Csd1 is a CRISPR-associated protein from Eubacterium, and the sequence used here may represent just one of its domains. The site was a mostly helical surface where acidic side chains lay beside hydrophobic ones, and the binder was a 115-residue nanobody.

Target sequence: MGLNQETNNEAYVLGRIFSVIEDIQKTAKPKIVSNIADQCFSTACMKPLSVFPFIINQSSLWMREIGYKKPEKKEIYKEILINLYAKLTGGTELTYPKTLRIEEQGTFQFGYFHQKNEMAQYF

Starting nanobody: QVQLQESGGGLVQAGGSLRLSCAVSGIIVSLIIIYWYRQAPGKQRELVAIINREGTTYYADSAKGRFTISRDNTKNTVYLQMDNLKPEDTAVYYCNAFYNFRRYWGQGTQVTVSS

The two are predicted to dock like this:
Amino acid sequence: MGLNQETNNEAYVLGRIFSVIEDIQKTAKPKIVSNIADQCFSTACMKPLSVFPFIINQSSLWMREIGYKKPEKKEIYKEILINLYAKLTGGTELTYPKTLRIEEQGTFQFGYFHQKNEMAQYF
Amino acid sequence: QVQLQESGGGLVQAGGSLRLSCAVSGIIVSLIIIYWYRQAPGKQRELVAIINREGTTYYADSAKGRFTISRDNTKNTVYLQMDNLKPEDTAVYYCNAFYNFRRYWGQGTQVTVSS
């Protein structure tokens, strides 16, 4: 099952975003023992509003760190996130669902794993 | 569909200059990120230069101060000006674009610097 790049399904796109931010963290902090997936994947999947504002904000800080040593990767991550945020919003402000229903949690997980499997092809 | 075509390679003496071109079709060049890479036989591909959508540039340490990446929006083309060339710059040079979750590669242009 391959990545669906065309869908704007909110849960799927949120799963994709989570995977990208996880990869950003790993690039910025290659020696980290416990990443955001270990710490908050389940909560992000069930209650996106509780997690996404924080991890998106953290991703900006990690992107700054990446920019000093790996500008090639920073430019790719930036382009990916801009496109994913565009799929998530119809307007100018990011908003997140308070909760996801069980079916939507499955869709989130598909988005996460499909995107994770594609990350190496970008680099 | 995005397509890239490199040109401008050739044989040059050490200390000389070349200008490589990356002609872009299928998309407006200011909407994509363009990378220049190079690969010598038996060696890993290495980054040379980047120009992003905003026009911000980056250079690898081996290229800094000698190479200049630029973009001409009217010709839909990205250039790599290479000055003070050295034998270790001998390689196939590739332009590469990243757009809409995909990478696009040109076929490459050979640069050979003789001592």

Residues are numbered sequentially along each chain, without an antibody numbering scheme. At the start, the nanobody covered the target's Glu72, Glu75 and Glu79, along with nonpolar residues such as Ile76, Ile80 and Leu84. Each round tested one nanobody mutation on the best design so far, the incumbent. Every structure and binding effect here was computed, so each is a plausible guess and none is a measurement.

## Round 1: Tyr58Trp

Tyr58Trp, in CDR2, gave a poorer predicted binder and was dropped. The tyrosine had rested against the target's Pro71, while the tryptophan variant could not be placed reliably on the target. The larger ring may have been hard to accommodate.

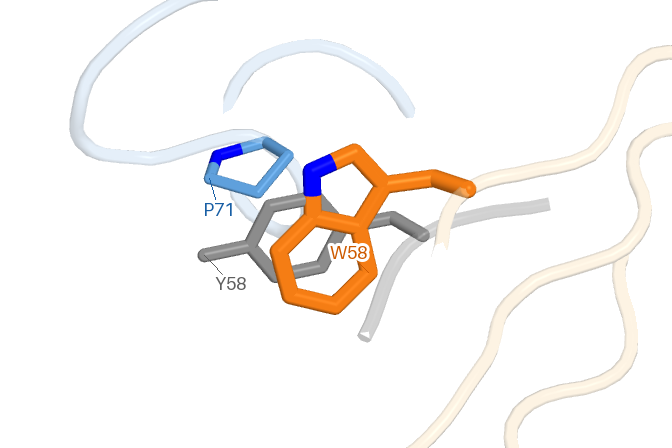
Tyr58Trp beside the target's Pro71, with the old side chain in gray, the new one in orange and target residues in blue. The close-ups each come from a single predicted structure, whose polar contacts are dashed; the discussion ignores those that don't recur across predictions.

## Round 2: Arg103Asp

Arg103Asp, in CDR3, was far inferior by the score and was discarded. Arginine had formed a salt bridge with the target's Glu72 and a hydrogen bond to the backbone of its Tyr122. The variant had no dependable binding geometry, plausibly because aspartate brought negative charge toward an acidic surface.

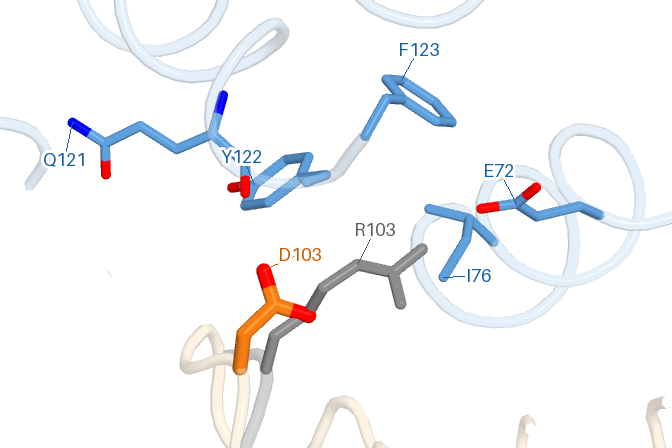
Arg103Asp laid onto the earlier design's pose, near the target's Glu72, Ile76 and Tyr122.

## Round 3: Ile33Lys

With Ile33Lys in CDR1, the nanobody was predicted to bind far more weakly, so the starting design stayed. Isoleucine had lain against the target's Glu75 and Glu79, seemingly attractive partners for lysine, yet no convincing complex emerged. Glutamates also have nonpolar stems, and covering these may have mattered more than pairing charges.

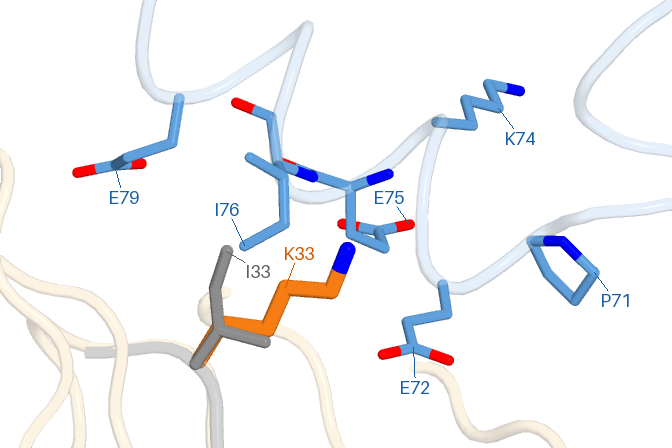
Ile33Lys laid onto the earlier design's pose, near the target's Glu75, Ile76 and Glu79.

## Round 4: Ile33Leu

Ile33Leu produced a better predicted binder and became the incumbent. Leucine touched the same two glutamates. Elsewhere, the nanobody's Tyr35 gained a hydrogen bond to the target's Glu72 backbone, and its Phe101 reached the target's Lys87. Moving the side chain's branch point probably let the surfaces settle together more comfortably.

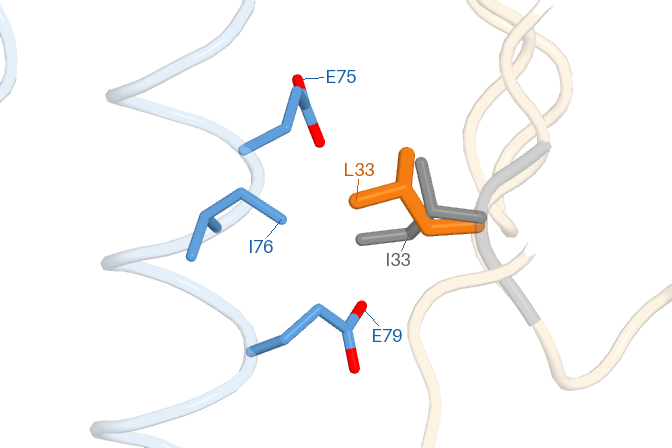
Ile33Leu with the target's Glu75, Ile76 and Glu79.

## Round 5: Phe98Tyr

Phe98Tyr, in CDR3, left the score about level and was not kept. Phenylalanine had contacted the target's Ile76, Glu79, Ile80 and Tyr122. Tyrosine retained Ile76 and hydrogen-bonded to the Tyr122 backbone, but gave up the other packing. With further contacts gained and lost elsewhere, the changes apparently cancelled out.

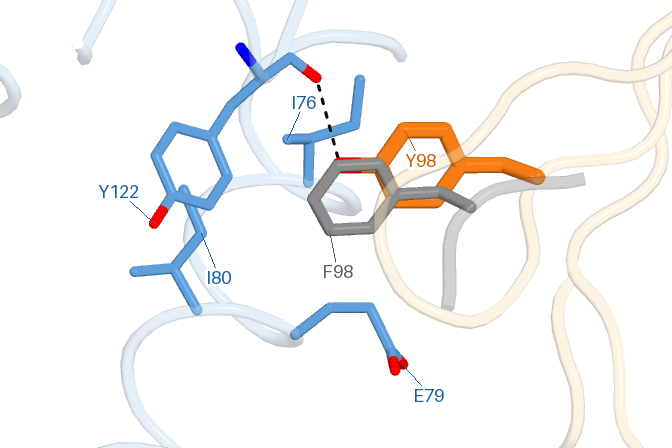
Phe98Tyr among the target's Ile76, Glu79, Ile80 and Tyr122.

## Round 6: Tyr58Lys

The Tyr58Lys variant was predicted to bind more weakly and was set aside. In this incumbent, tyrosine lay against the target's Pro71 and Glu75 and hydrogen-bonded to the latter. Lysine only grazed Pro71, suggesting that a flexible, charged chain covered the proline poorly.

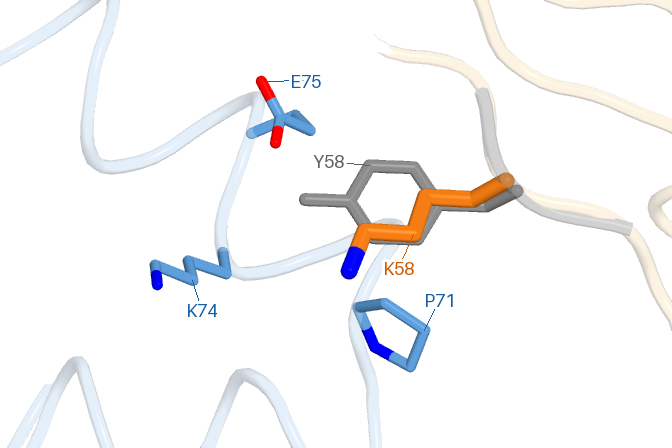
Tyr58Lys near the target's Pro71, Lys74 and Glu75.

## Round 7: Arg103His

Arg103His was superior by the score and was carried forward. By now, arginine had lost its salt bridge and held only the hydrogen bond to the target's Tyr122 backbone. Histidine preserved that bond and also nestled against Tyr122, so a compact ring seemed a better fit than a long cation.

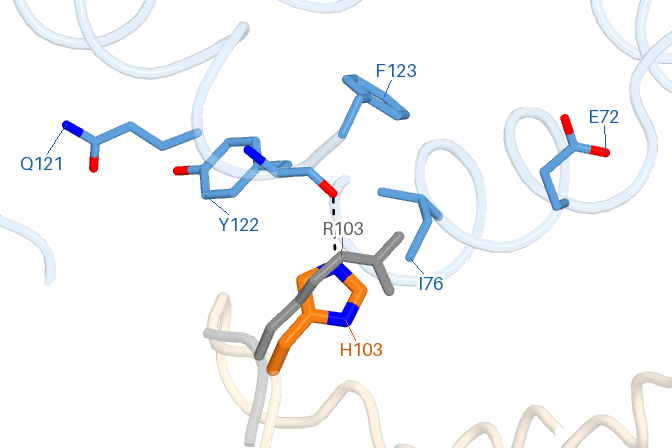
Arg103His with the target's Glu72, Ile76 and Tyr122.

## Round 8: Thr57Leu

Thr57Leu, in CDR2, made no real difference to predicted binding, and the incumbent stood. Neither side chain made steady contact with the target, so the added hydrophobic surface presumably had nothing to meet.

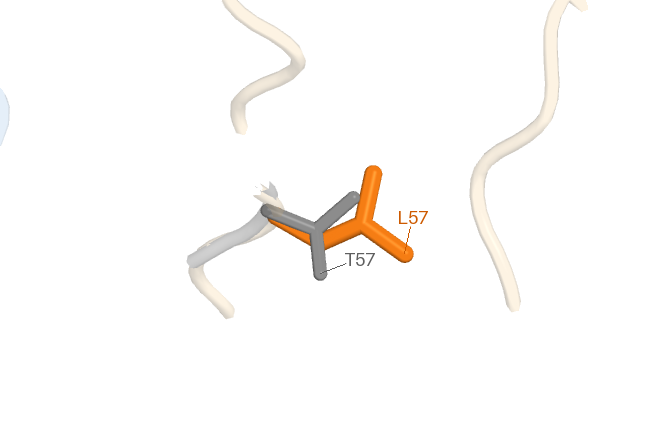
Thr57Leu, with no target residue close enough to be drawn.

## Round 9: Ile28Leu

Ile28Leu, in CDR1, scored about the same and was not adopted. The same substitution had helped at position 33, but here neither residue consistently touched the target.

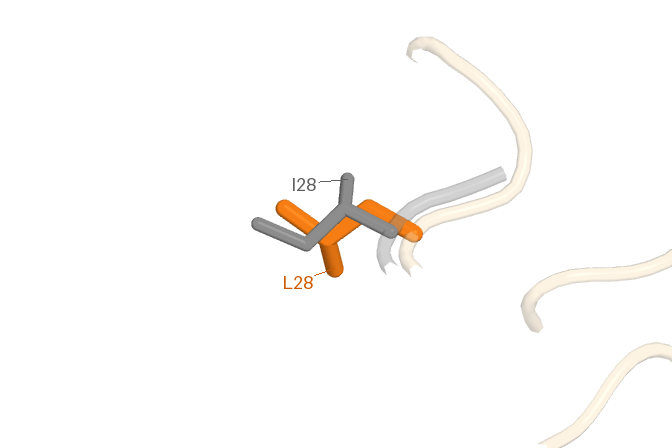
Ile28Leu, with no target residue near enough to appear.

## Round 10: Tyr35Phe

With Tyr35Phe in CDR1, the nanobody was predicted to bind more tightly, making this the new incumbent. The ring stayed against the target's Glu72 and Ile76 but lost its hydrogen bond to the Glu72 backbone. Meanwhile, the nanobody's framework residue Tyr37 regained the packing and hydrogen bond with Glu72 seen in the starting design. Removing one hydroxyl may have made room for another that was better placed.

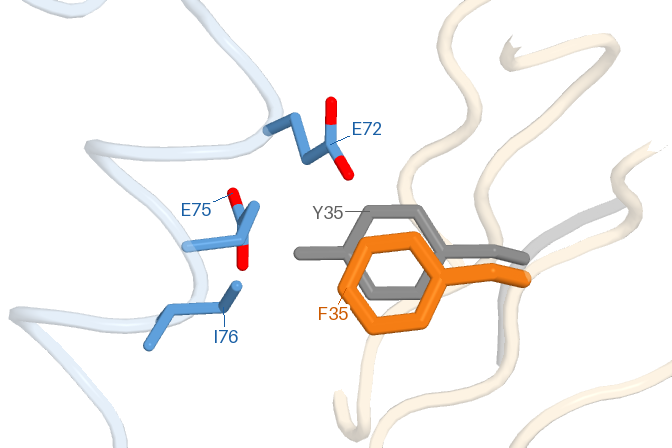
Tyr35Phe beside the target's Glu72, Glu75 and Ile76.

## Round 11: His103Trp

His103Trp yielded a poorer predicted binder, so histidine stayed. Tryptophan kept both interactions with the target's Tyr122 and added contact with its Ile76. The contacts did not explain the decline, though the extra bulk may have been awkward.

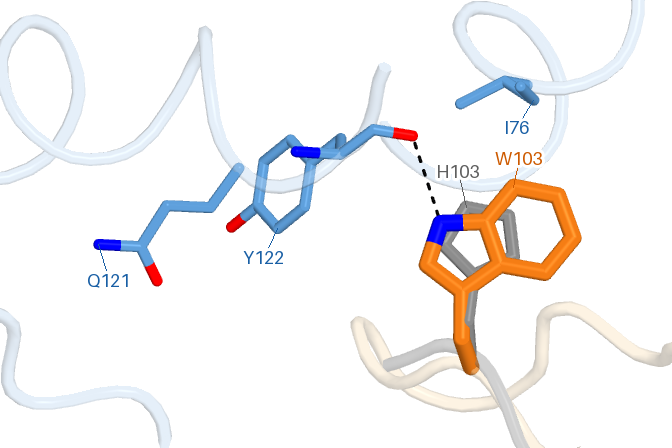
His103Trp near the target's Ile76, Gln121 and Tyr122.

## Round 12: Leu33Asp

Leu33Asp was far inferior by the score and was rejected. Leucine had by now been covering the target's Ile76 as well as Glu75 and Glu79, whereas the variant's placement was uncertain. Repulsion from the glutamates was plausible, but lysine had also fared badly here, pointing to a broader need for a nonpolar side chain.

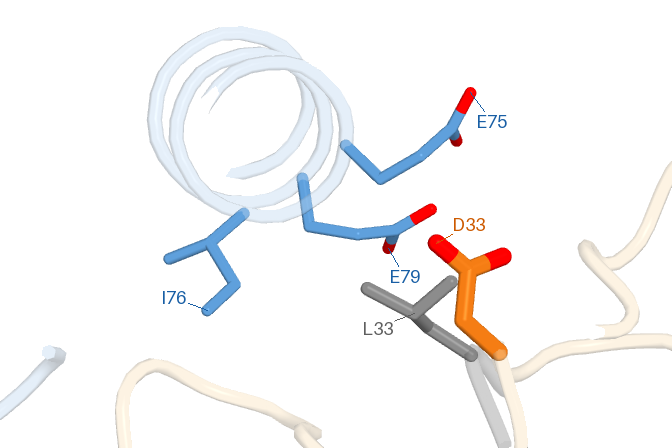
Leu33Asp laid onto the earlier design's pose, near the target's Glu75, Ile76 and Glu79.

## Round 13: Tyr58Thr

Predicted binding was essentially unchanged by Tyr58Thr, and tyrosine remained. Threonine kept contact with the target's Pro71 but lost Glu75, which the nanobody's Ile50 now touched. Neither the aromatic ring nor its hydrogen bond appeared essential.

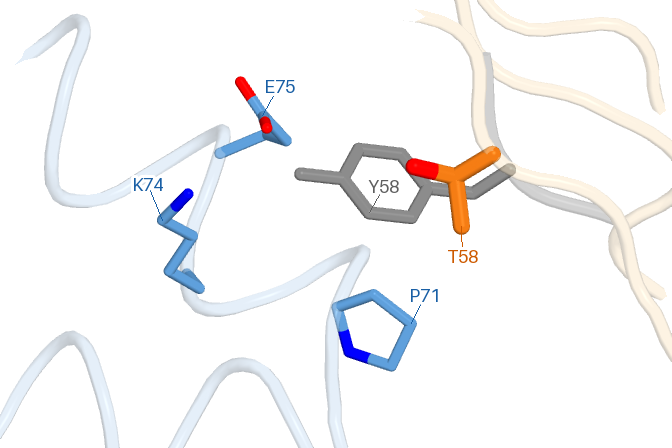
Tyr58Thr with the target's Pro71, Lys74 and Glu75.

## Round 14: Arg53Leu

Arg53Leu, in CDR2, roughly tied with the incumbent and did not replace it. A salt bridge to the target's Glu79 gave way to simple packing against the same residue. Water competes for charged groups, which may explain why the ion pair offered no clear advantage.

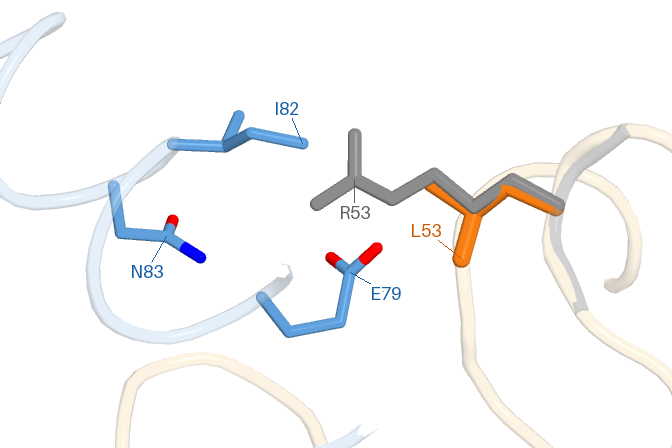
Arg53Leu near the target's Glu79, Ile82 and Asn83.

## Round 15: Phe101Asn

Phe101Asn, in CDR3, was predicted to bind more weakly and went no further. Phenylalanine had spanned the target's Gln5, Ile80, Asn83, Leu84 and Lys87, while asparagine touched only Tyr122. The small polar side chain probably left the hydrophobic patch around Ile80 and Leu84 poorly covered.

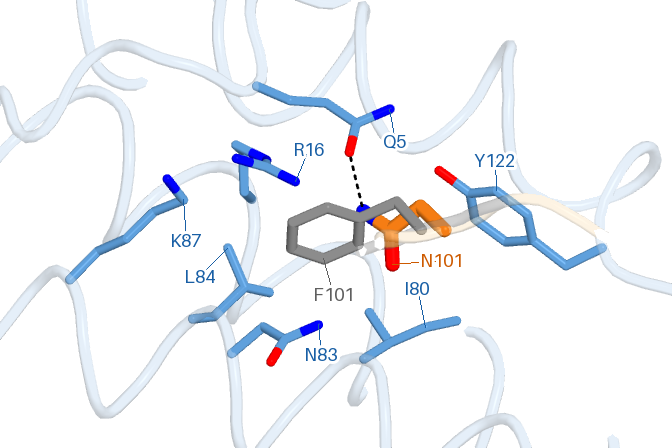
Phe101Asn among the target's Gln5, Ile80, Asn83, Leu84, Lys87 and Tyr122.

## Round 16: Asn52Arg

Asn52Arg, in CDR2, made a poorer predicted binder and was not retained. Arginine replaced a hydrogen bond to the target's Glu75 with a salt bridge, but came close to the target's positively charged Lys78. The nanobody's Tyr37 also lost hold of Glu72, and its Leu33 slipped off Ile76. These costs seemed to outweigh the ion pair and the new contacts elsewhere.

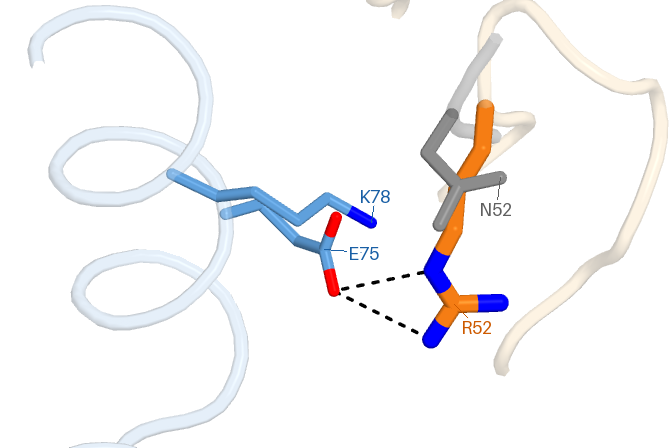
Asn52Arg beside the target's Glu75 and Lys78.

## Round 17: Tyr58His

Tyr58His was comparable by the score, leaving the incumbent in place. Histidine reproduced tyrosine's contacts with the target's Pro71 and Glu75, including the hydrogen bond, which fitted the even result.

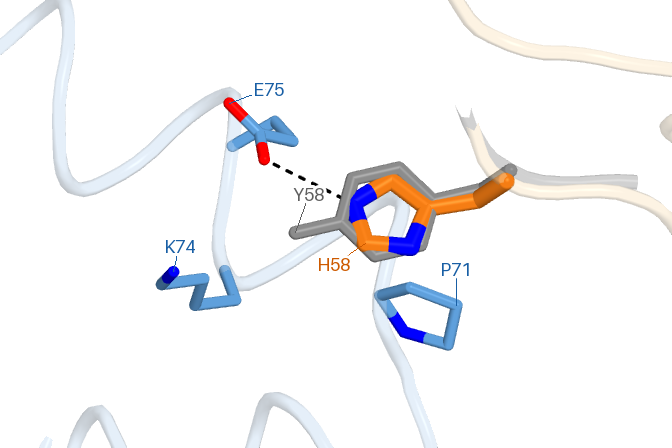
Tyr58His near the target's Pro71, Lys74 and Glu75.

## The final design

The best design came from round 10 and carried Ile33Leu, Tyr35Phe and Arg103His. It was a far better predicted binder than the starting nanobody, and its interface was modelled with confidence.

Final nanobody: QVQLQESGGGLVQAGGSLRLSCAVSGIIVSLILIFWYRQAPGKQRELVAIINREGTTYYADSAKGRFTISRDNTKNTVYLQMDNLKPEDTAVYYCNAFYNFRHYWGQGTQVTVSS

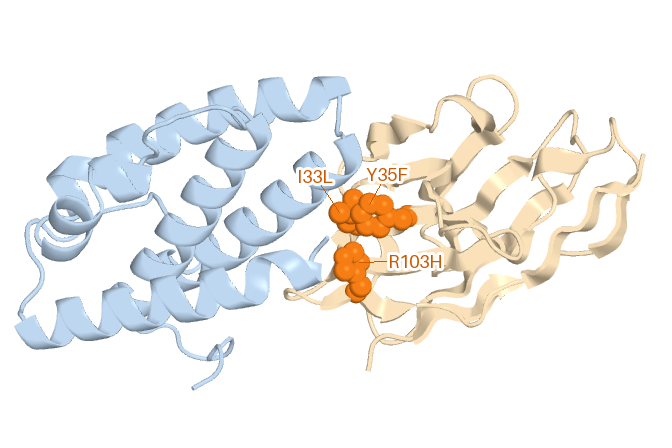
The whole final complex, with the target in pale blue, the nanobody in pale orange and the side chains that differ from the start as orange spheres.

## What this target wants

The predictions favored nonpolar coverage of the target's helical face, despite its many glutamates. On the nanobody, that meant leucine at position 33 over the target's Glu75, Ile76 and Glu79, phenylalanine at 35 against Glu72 and Ile76, and a large hydrophobic ring at 101 over Ile80 and Leu84. Position 98 accepted phenylalanine or tyrosine.

The favored polar contacts came largely from neutral side chains: the nanobody's Tyr37 to the target's Glu72, Asn52 to Glu75, and His103 to the Tyr122 backbone. The nanobody's Glu54 paired with the target's Lys78 but was never varied. Position 58 took tyrosine, histidine or threonine about equally, position 53 did not need its salt bridge, and the changes at 28 and 57 had little effect.

The predictions argued most strongly against either charge at nanobody position 33 and against aspartate at 103. They also disfavored arginine at 52, lysine at 58, asparagine at 101, and tryptophan at 58 or 103.